An antibody Fv against a bacterial mRNA interferase

The starting design was an antibody Fv that sat across a bacterial mRNA interferase, with both variable domains touching the target. All structures and outcomes described here came from computational prediction, and none was measured in the laboratory.

Target sequence: MSLARGTVVLVDLEPTRGHEQQGTRPCVVVSDAAVNSNQRFPLIAVVPVTGTPAPGALYPALAPGASGLSKPSTALVDQVRSIDKQRIRRRYGQVSAAELEAIDNGLCLYLGLDPDP

Starting design: VH: EVQLVESGGGLVQPGGSLRLSCAASGFTFSDYEMNWVRQAPGKGLEWVGEIISIAGVQTTHYAESVKGRFTISRDDSKNSLYLQMNSLKTEDTAVYYCARNNNYGPYESGSDNKKNPWGQGTTVTVSS VL: DIVMTQTPLSLSVTPGQPASISCKSSQSYVSDGIELKVNWVLQKPGQSPQRLIYETSNRDSGVPDRFSGSGSGTDFTLKISRVEAEDVGVYYCMQHLYGLTFGQGTKLEIK

A model of the two together, with the target as the first chain:
Amino acid sequence: MSLARGTVVLVDLEPTRGHEQQGTRPCVVVSDAAVNSNQRFPLIAVVPVTGTPAPGALYPALAPGASGLSKPSTALVDQVRSIDKQRIRRRYGQVSAAELEAIDNGLCLYLGLDPDP
Amino acid sequence: EVQLVESGGGLVQPGGSLRLSCAASGFTFSDYEMNWVRQAPGKGLEWVGEIISIAGVQTTHYAESVKGRFTISRDDSKNSLYLQMNSLKTEDTAVYYCARNNNYGPYESGSDNKKNPWGQGTTVTVSS
Amino acid sequence: DIVMTQTPLSLSVTPGQPASISCKSSQSYVSDGIELKVNWVLQKPGQSPQRLIYETSNRDSGVPDRFSGSGSGTDFTLKISRVEAEDVGVYYCMQHLYGLTFGQGTKLEIK
Repeated sequence: MSLARGTVVLVDLEPTRGHEQQGTRPCVVVSDAAVNSNQRFPLIAVVPVTGTPAPGALYPALAPGASGLSKPSTALVDQVRSIDKQRIRRRYGQVSAAELEAIDNGLCLYLGLDPDP
Repeated sequence: EVQLVESGGGLVQPGGSLRLSCAASGFTFSDYEMNWVRQAPGKGLEWVGEIISIAGVQTTHYAESVKGRFTISRDDSKNSLYLQMNSLKTEDTAVYYCARNNNYGPYESGSDNKKNPWGQGTTVTVSS
Repeated sequence: DIVMTQTPLSLSVTPGQPASISCKSSQSYVSDGIELKVNWVLQKPGQSPQRLIYETSNRDSGVPDRFSGSGSGTDFTLKISRVEAEDVGVYYCMQHLYGLTFGQGTKLEIK
């Protein structure tokens, strides 16, 4: 079972510290498909999802439906983290191309990267 | 046609070991999360555990009643699911089913998701 | 841990009459953003379980349209609009989003 960028997965995020997002919750896969498919590499990068709305470029809105999300949700781009693939409990669908683009823009902003069009 | 066929059941003494197999056909086995479910005589269905294979990494979870004694494995190249049962107790007496579970989201609702995800069962009897 | 509670545990129905089975979960979602969905499974006498309904309301292939599932949050229902003799067996609701958890089962009999 492969993981593409924008795939929603259910992830066990414990243990955590401080202001990090806690618990078992949905996350959006943001690492490249070649990294995700590499069986010798145990890690992927994810952006946690919450049902709590928040404004701003670091908090893109995610619609319910094709992604497997049951209600309007928010990506927490400032909580991007590397996780071991063994933390994945379930695989769901994918966010829309527009939603993934919004997450990518948030990642560039948060990490100080220049999105060169 | 989706088929799940369990085998390896039998009579075993308390404290003994047994290995169950489940042969899968009619679907892409590697795409599905697999489960073992059991049913004691005259009782309801009880989950035993699951095995998930994502991006080449296999992860297992177990019911508390079997944790530490049972081990689930799979061989996707052989379309096979396994249950290794150690330190068997009389309360482990049941029909054991393998069951398919991978029906989340619209992309999981293809024609294969509209088929019965259960096998026929194999009987394990733990008795002195 | 999610607990699934079915009511009633036993049903006797005159052929041609409707039947309704309720299933309540101890929580409405596995995690924030993901809502609980249930499957309905029928085990006919002497047979292995067979799934009737997946993701709360979708019928499996070959399942008659007299079977319907509904619900949200913590409350889920299986309805049979006109019970037939072949519907005899034990009905289980189950959640499948975080491991599998079964209700106690509802035995359907013909009066």

Numbering runs sequentially along each chain. Binder residues carry a VH or VL prefix, and unprefixed residues belong to the target.

The interface centred on the target strand from Arg89 to Tyr92. VH Glu50 formed salt bridges with Arg89 and Arg90, VH Glu33 paired with Arg90, and VL Tyr98 hydrogen-bonded to Arg89. VH Tyr104 and VL Ile34 lay against Tyr92. On one flank, CDR-H2 covered the target's N-terminus and the helix bearing Lys85. On the other, CDR-L1 reached the loop residues Thr50, Ser70 and Lys71.

The first step, VL L97H, gave a better predicted binder. The leucine in CDR-L3 had only grazed Leu10, Arg90 and Tyr92, whereas the histidine rested against Tyr92 and hydrogen-bonded to it. A flat, polar ring can offer a tyrosine both packing and a bonding partner, which probably explained the gain. This variant became the parent sequence.

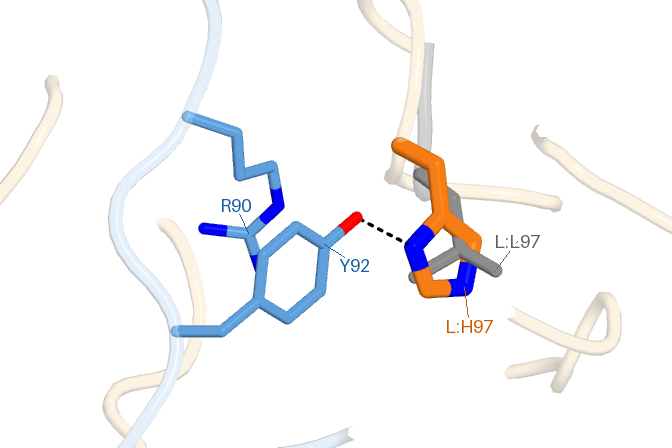
VL L97H, with the old side chain in gray, the new one in orange, and target Arg90 and Tyr92 in blue. Dashes in these pictures mark polar contacts in a single prediction; the description keeps to bonds found in a majority of the models.

VH V57N + N103M was predicted to be severely damaging. In CDR-H2, the valine had touched Lys85 and Gln86, and the asparagine kept only Lys85. In CDR-H3, the methionine gave up the original asparagine's hydrogen bond to Arg91, while nearby VH Tyr107 lost its bonds to Ala4 and Thr7. Either mutation could have been responsible, and neither was kept.

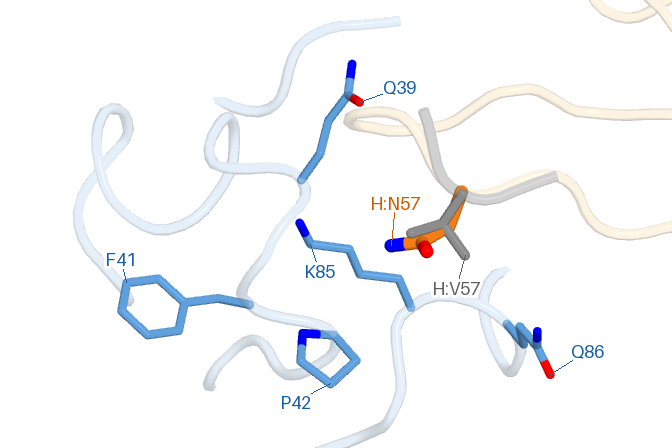
VH V57N near target Gln39, Phe41, Pro42, Lys85 and Gln86.

VH Y107D + VL E35T probably made a poorer predicted binder. The tyrosine had leaned on Thr7 and Arg91 and bonded to Thr7 and the Ala4 backbone, but the short aspartate found no lasting partner. VL Thr35 preserved the glutamate's contacts with Ser70 and added a hydrogen bond. The missing ring seemed the likelier cost, though it was not tested alone. The parent sequence stayed.

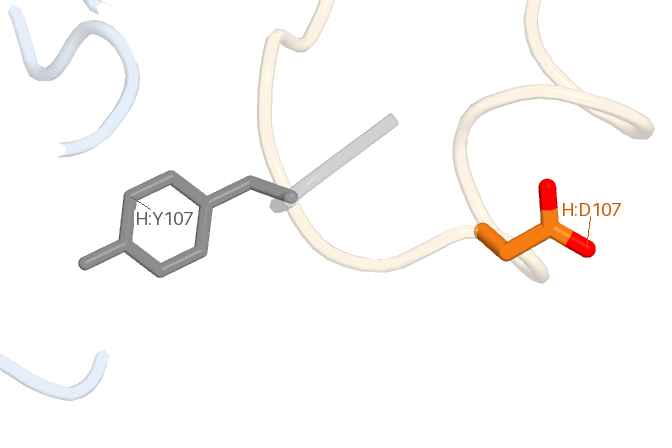
VH Y107D, with the old binder laid onto the new pose and no target residue close enough to draw.

With VH I52W + VL S31W, the modelled interaction became much weaker. VH Trp52 reached beyond Met1 to Arg90 and Arg91, and VL Trp31 spread over Arg25, Pro26, Val49 and Thr50, where the serine had made little contact. However, VH Glu33 lost its packing against Met1 and Arg90, and VL Asp32 lost its bond to Thr50. The bulky rings may have displaced useful neighbours, and the pair was dropped.

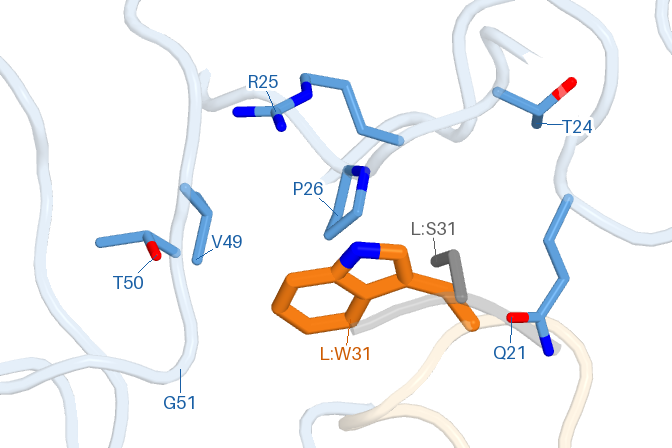
VL S31W beside target Arg25, Pro26, Val49 and Thr50.

VH E33V + I54V ranked higher and became the parent sequence. VH Val54 touched Met1, Leu3, Lys85 and Ile88, just as the isoleucine had. VH Val33, in CDR-H1, only brushed the target, giving up the glutamate's salt bridge to Arg90 and its bond to the Arg91 backbone. Hydrogen bonds from VH His61 and VH Asn103 also disappeared. The contacts did not explain the improvement, and neither mutation could be credited separately.

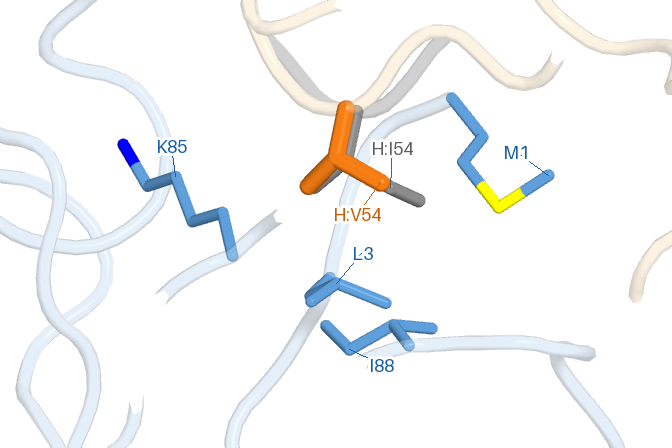
VH I54V among target Met1, Leu3, Lys85 and Ile88.

VH Y104I + VL G33D left the ranking about the same. The isoleucine took over the tyrosine's packing against Tyr92. VL Asp33 kept the backbone bond to Ser70 and engaged Gly51, Lys71 and Ser73, but VL Asp32 lost its own links to Gly51 and Lys71. The adjacent carboxylates seemed largely to have traded roles. Neither mutation was carried forward.

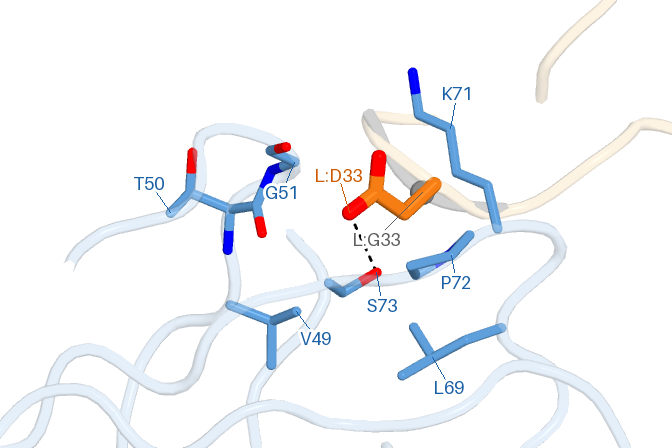
VL G33D near target Gly51, Lys71 and Ser73.

VH Y107G + VL H97T was a poorer predicted binder and was set aside. Glycine removed the tyrosine's contacts with Thr7, Arg91 and Tyr92. The threonine held on to a backbone bond with Arg90 but lacked the histidine's packing and hydrogen bond to Tyr92. Both mutations thus took a ring away from Tyr92, a plausible reason for the decline.

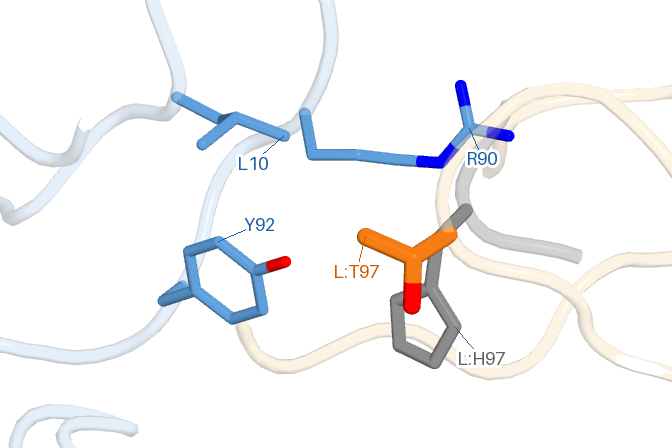
VL H97T with target Leu10, Arg90 and Tyr92.

VL H96E was predicted to be tolerated, with no clear gain, and was not kept. This CDR-L3 position bonded to Arg90 through its backbone before and after, which may be why swapping the side chain mattered little. The glutamate formed no salt bridge with the target, although VL Tyr98 gained a hydrogen bond to Asp12.

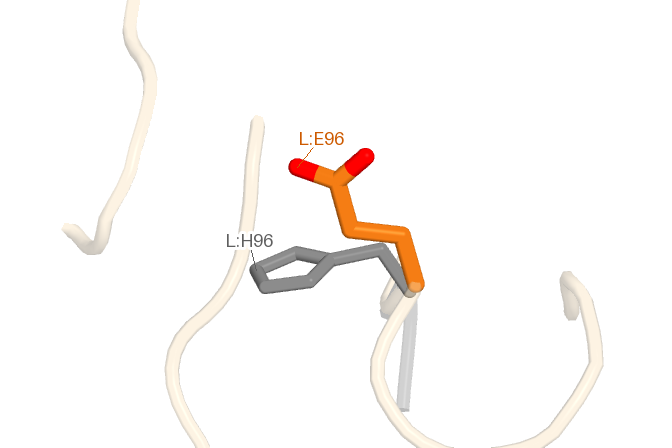
VL H96E, with no target residue near enough to be shown.

The next step, VH T59I, ranked lower. The threonine in CDR-H2 had sat against Gln86, while the isoleucine lay by Gly68 and Tyr92 because the Fv adopted a different pose. Its new contacts therefore said little about fit at the original site. The threonine was retained.

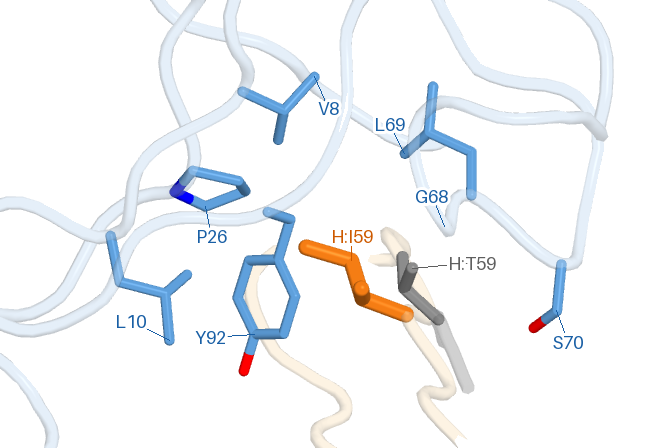
VH T59I near target Gly68 and Tyr92, with the old binder laid onto the new pose.

VL H97T on its own made the modelled interaction far weaker. The threonine only skimmed Leu10, Arg90 and Tyr92, without the histidine's hydrogen bonds. Across the interface, VH Ser30 lost its backbone bond to Met1, and VH Val54 came away from Met1 and Lys85. The histidine, which stayed, appeared to help seat the whole Fv. This mutation could also account for the earlier decline alongside VH Y107G, though the contacts did not show why that pair suffered less.

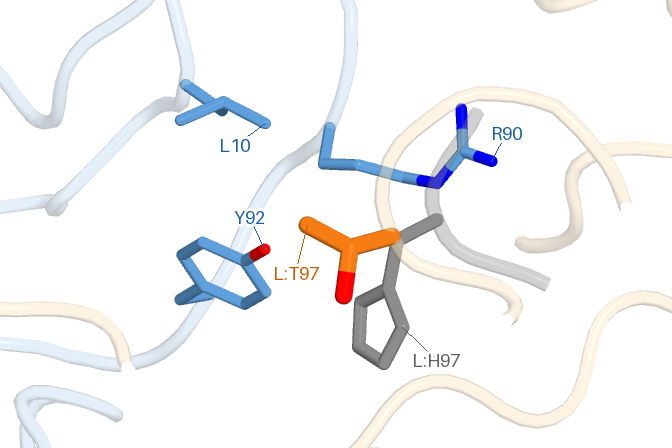
VL H97T beside target Leu10, Arg90 and Tyr92.

VL S31V + I34G ranked far below the parent sequence and was discarded. The valine, like the serine, hardly met the target. Glycine removed the isoleucine's packing against Pro26 and Tyr92, VH Tyr104 also left Tyr92, and CDR-H2 lost contacts with Lys85 and Ser37. Emptying the hydrophobic patch at Pro26 and Tyr92 was the likely cause, although the mutations were not separated.

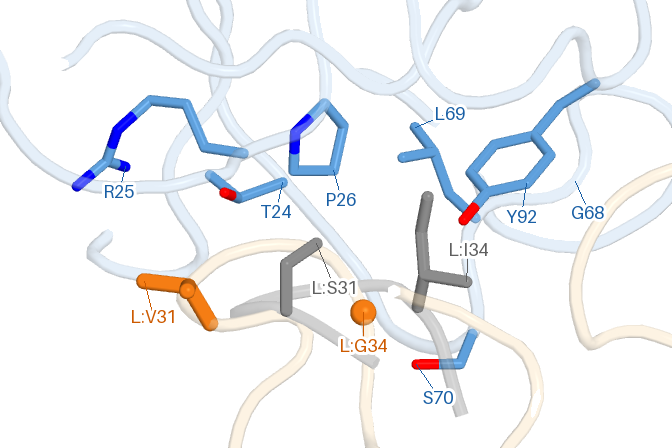
VL S31V + I34G with target Thr24, Arg25, Pro26, Ser70 and Tyr92.

VL G99N made no appreciable difference to the ranking. The glycine in CDR-L3 had scarcely reached Arg89 and Arg90, whereas the asparagine hydrogen-bonded to Arg89 and, through its backbone, to Arg90. The cost of stripping water from these polar groups may have offset the new bonds. The parent sequence was unchanged.

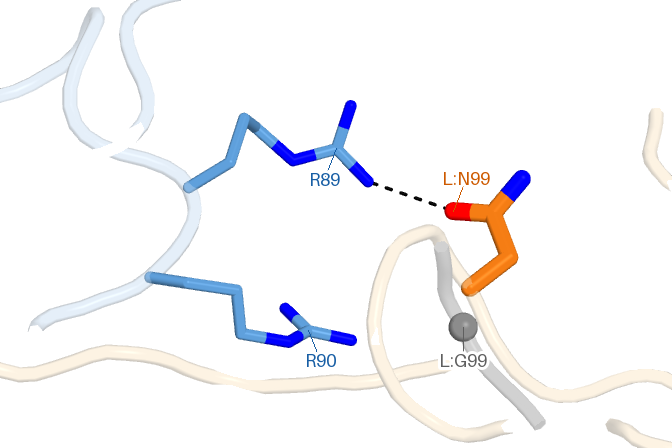
VL G99N next to target Arg89 and Arg90.

VL G33A + G99N was predicted to be advantageous, and both mutations were carried forward. The asparagine bonded as before, and the alanine kept the glycine's backbone bond to Ser70. VL Ser31 gained packing against Thr24, and VL Tyr98 bonded to Asp12. Since the asparagine alone had been neutral, the gain pointed to the alanine or to the combination. Alanine allows fewer backbone conformations than glycine and may have steadied CDR-L1.

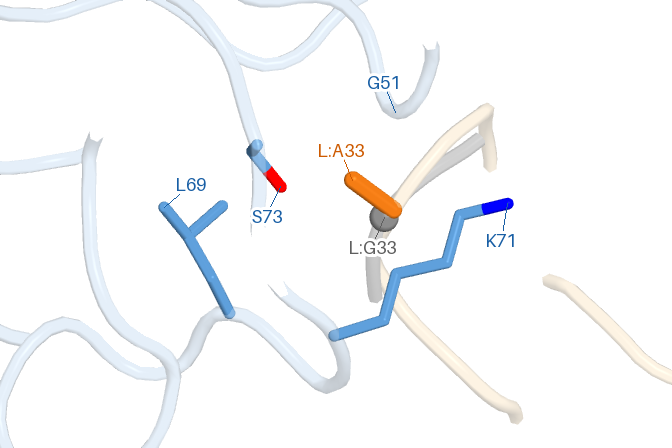
VL G33A near target Gly51, Leu69, Lys71 and Ser73.

VL A33L ranked about level with the new parent sequence and was not adopted. The leucine retained the Ser70 backbone bond and nestled among Pro26, Val49, Thr50, Gly51, Leu69 and Lys71. Meanwhile, VL Ser31 left Thr24, and VL Asp32 exchanged its Thr50 bond for a salt bridge to Arg25. There was room for a larger side chain, but these shifts may have cancelled any benefit.

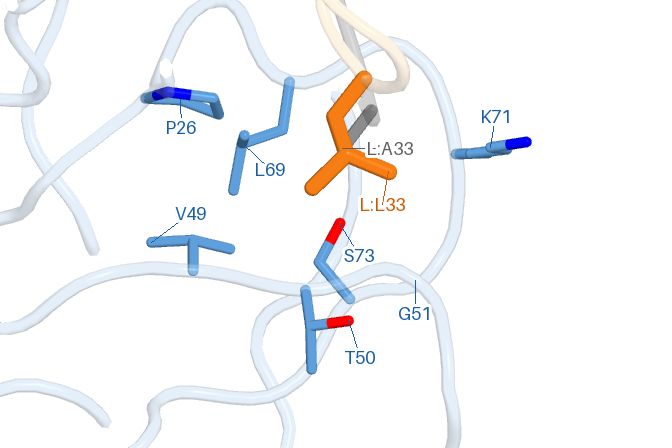
VL A33L among target Pro26, Val49, Thr50, Gly51, Leu69 and Lys71.

VL D32F weakened the modelled interaction and was not kept. The phenylalanine lay against Thr50 and Gly51 but could not replace the aspartate's hydrogen bonds to them or its salt bridge with Lys71. These target loops appeared to suit a small, charged hydrogen-bond acceptor better than a nonpolar ring.

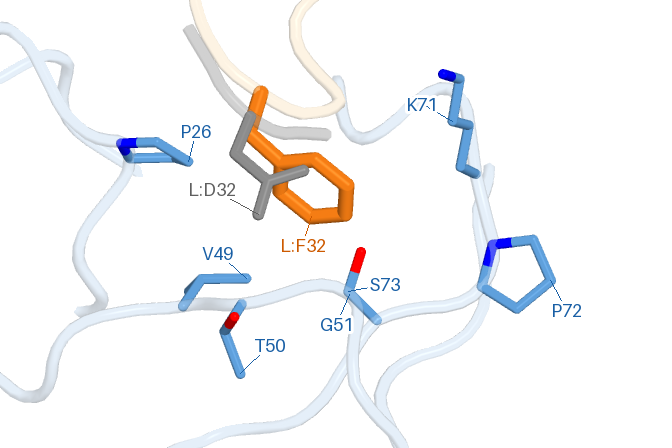
VL D32F beside target Thr50, Gly51 and Lys71.

The best design overall carried VH E33V + I54V and VL G33A + L97H + G99N. It ranked far higher than the start, and its interface was predicted with confidence.

Final design: VH: EVQLVESGGGLVQPGGSLRLSCAASGFTFSDYVMNWVRQAPGKGLEWVGEIISVAGVQTTHYAESVKGRFTISRDDSKNSLYLQMNSLKTEDTAVYYCARNNNYGPYESGSDNKKNPWGQGTTVTVSS VL: DIVMTQTPLSLSVTPGQPASISCKSSQSYVSDAIELKVNWVLQKPGQSPQRLIYETSNRDSGVPDRFSGSGSGTDFTLKISRVEAEDVGVYYCMQHHYNLTFGQGTKLEIK

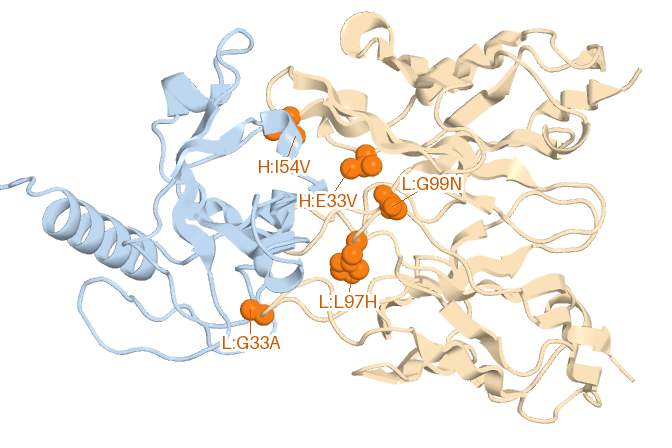
The final complex, with the target in pale blue, the binder in pale orange, and side chains that differ from the start as orange spheres.

The predictions favored a binder that surrounded Tyr92, most clearly with a polar ring at VL position 97 and probably with hydrophobic bulk at VL position 34. Arg89 and Arg90 were met by acidic VH Glu50 and by hydrogen bonds from CDR-L3. On the flanks, the preferred design had aspartate at VL position 32 for Thr50 and Lys71, alanine or leucine at VL position 33 in combination with VL Asn99, and valines at VH positions 33 and 54, tested only together. Changes to avoid were threonine at VL position 97, phenylalanine at VL position 32 and isoleucine at VH position 59, along with the pairs VH I52W + VL S31W, VH V57N + N103M and VL S31V + I34G. Extra contacts brought no predicted benefit when they came at a neighbour's expense.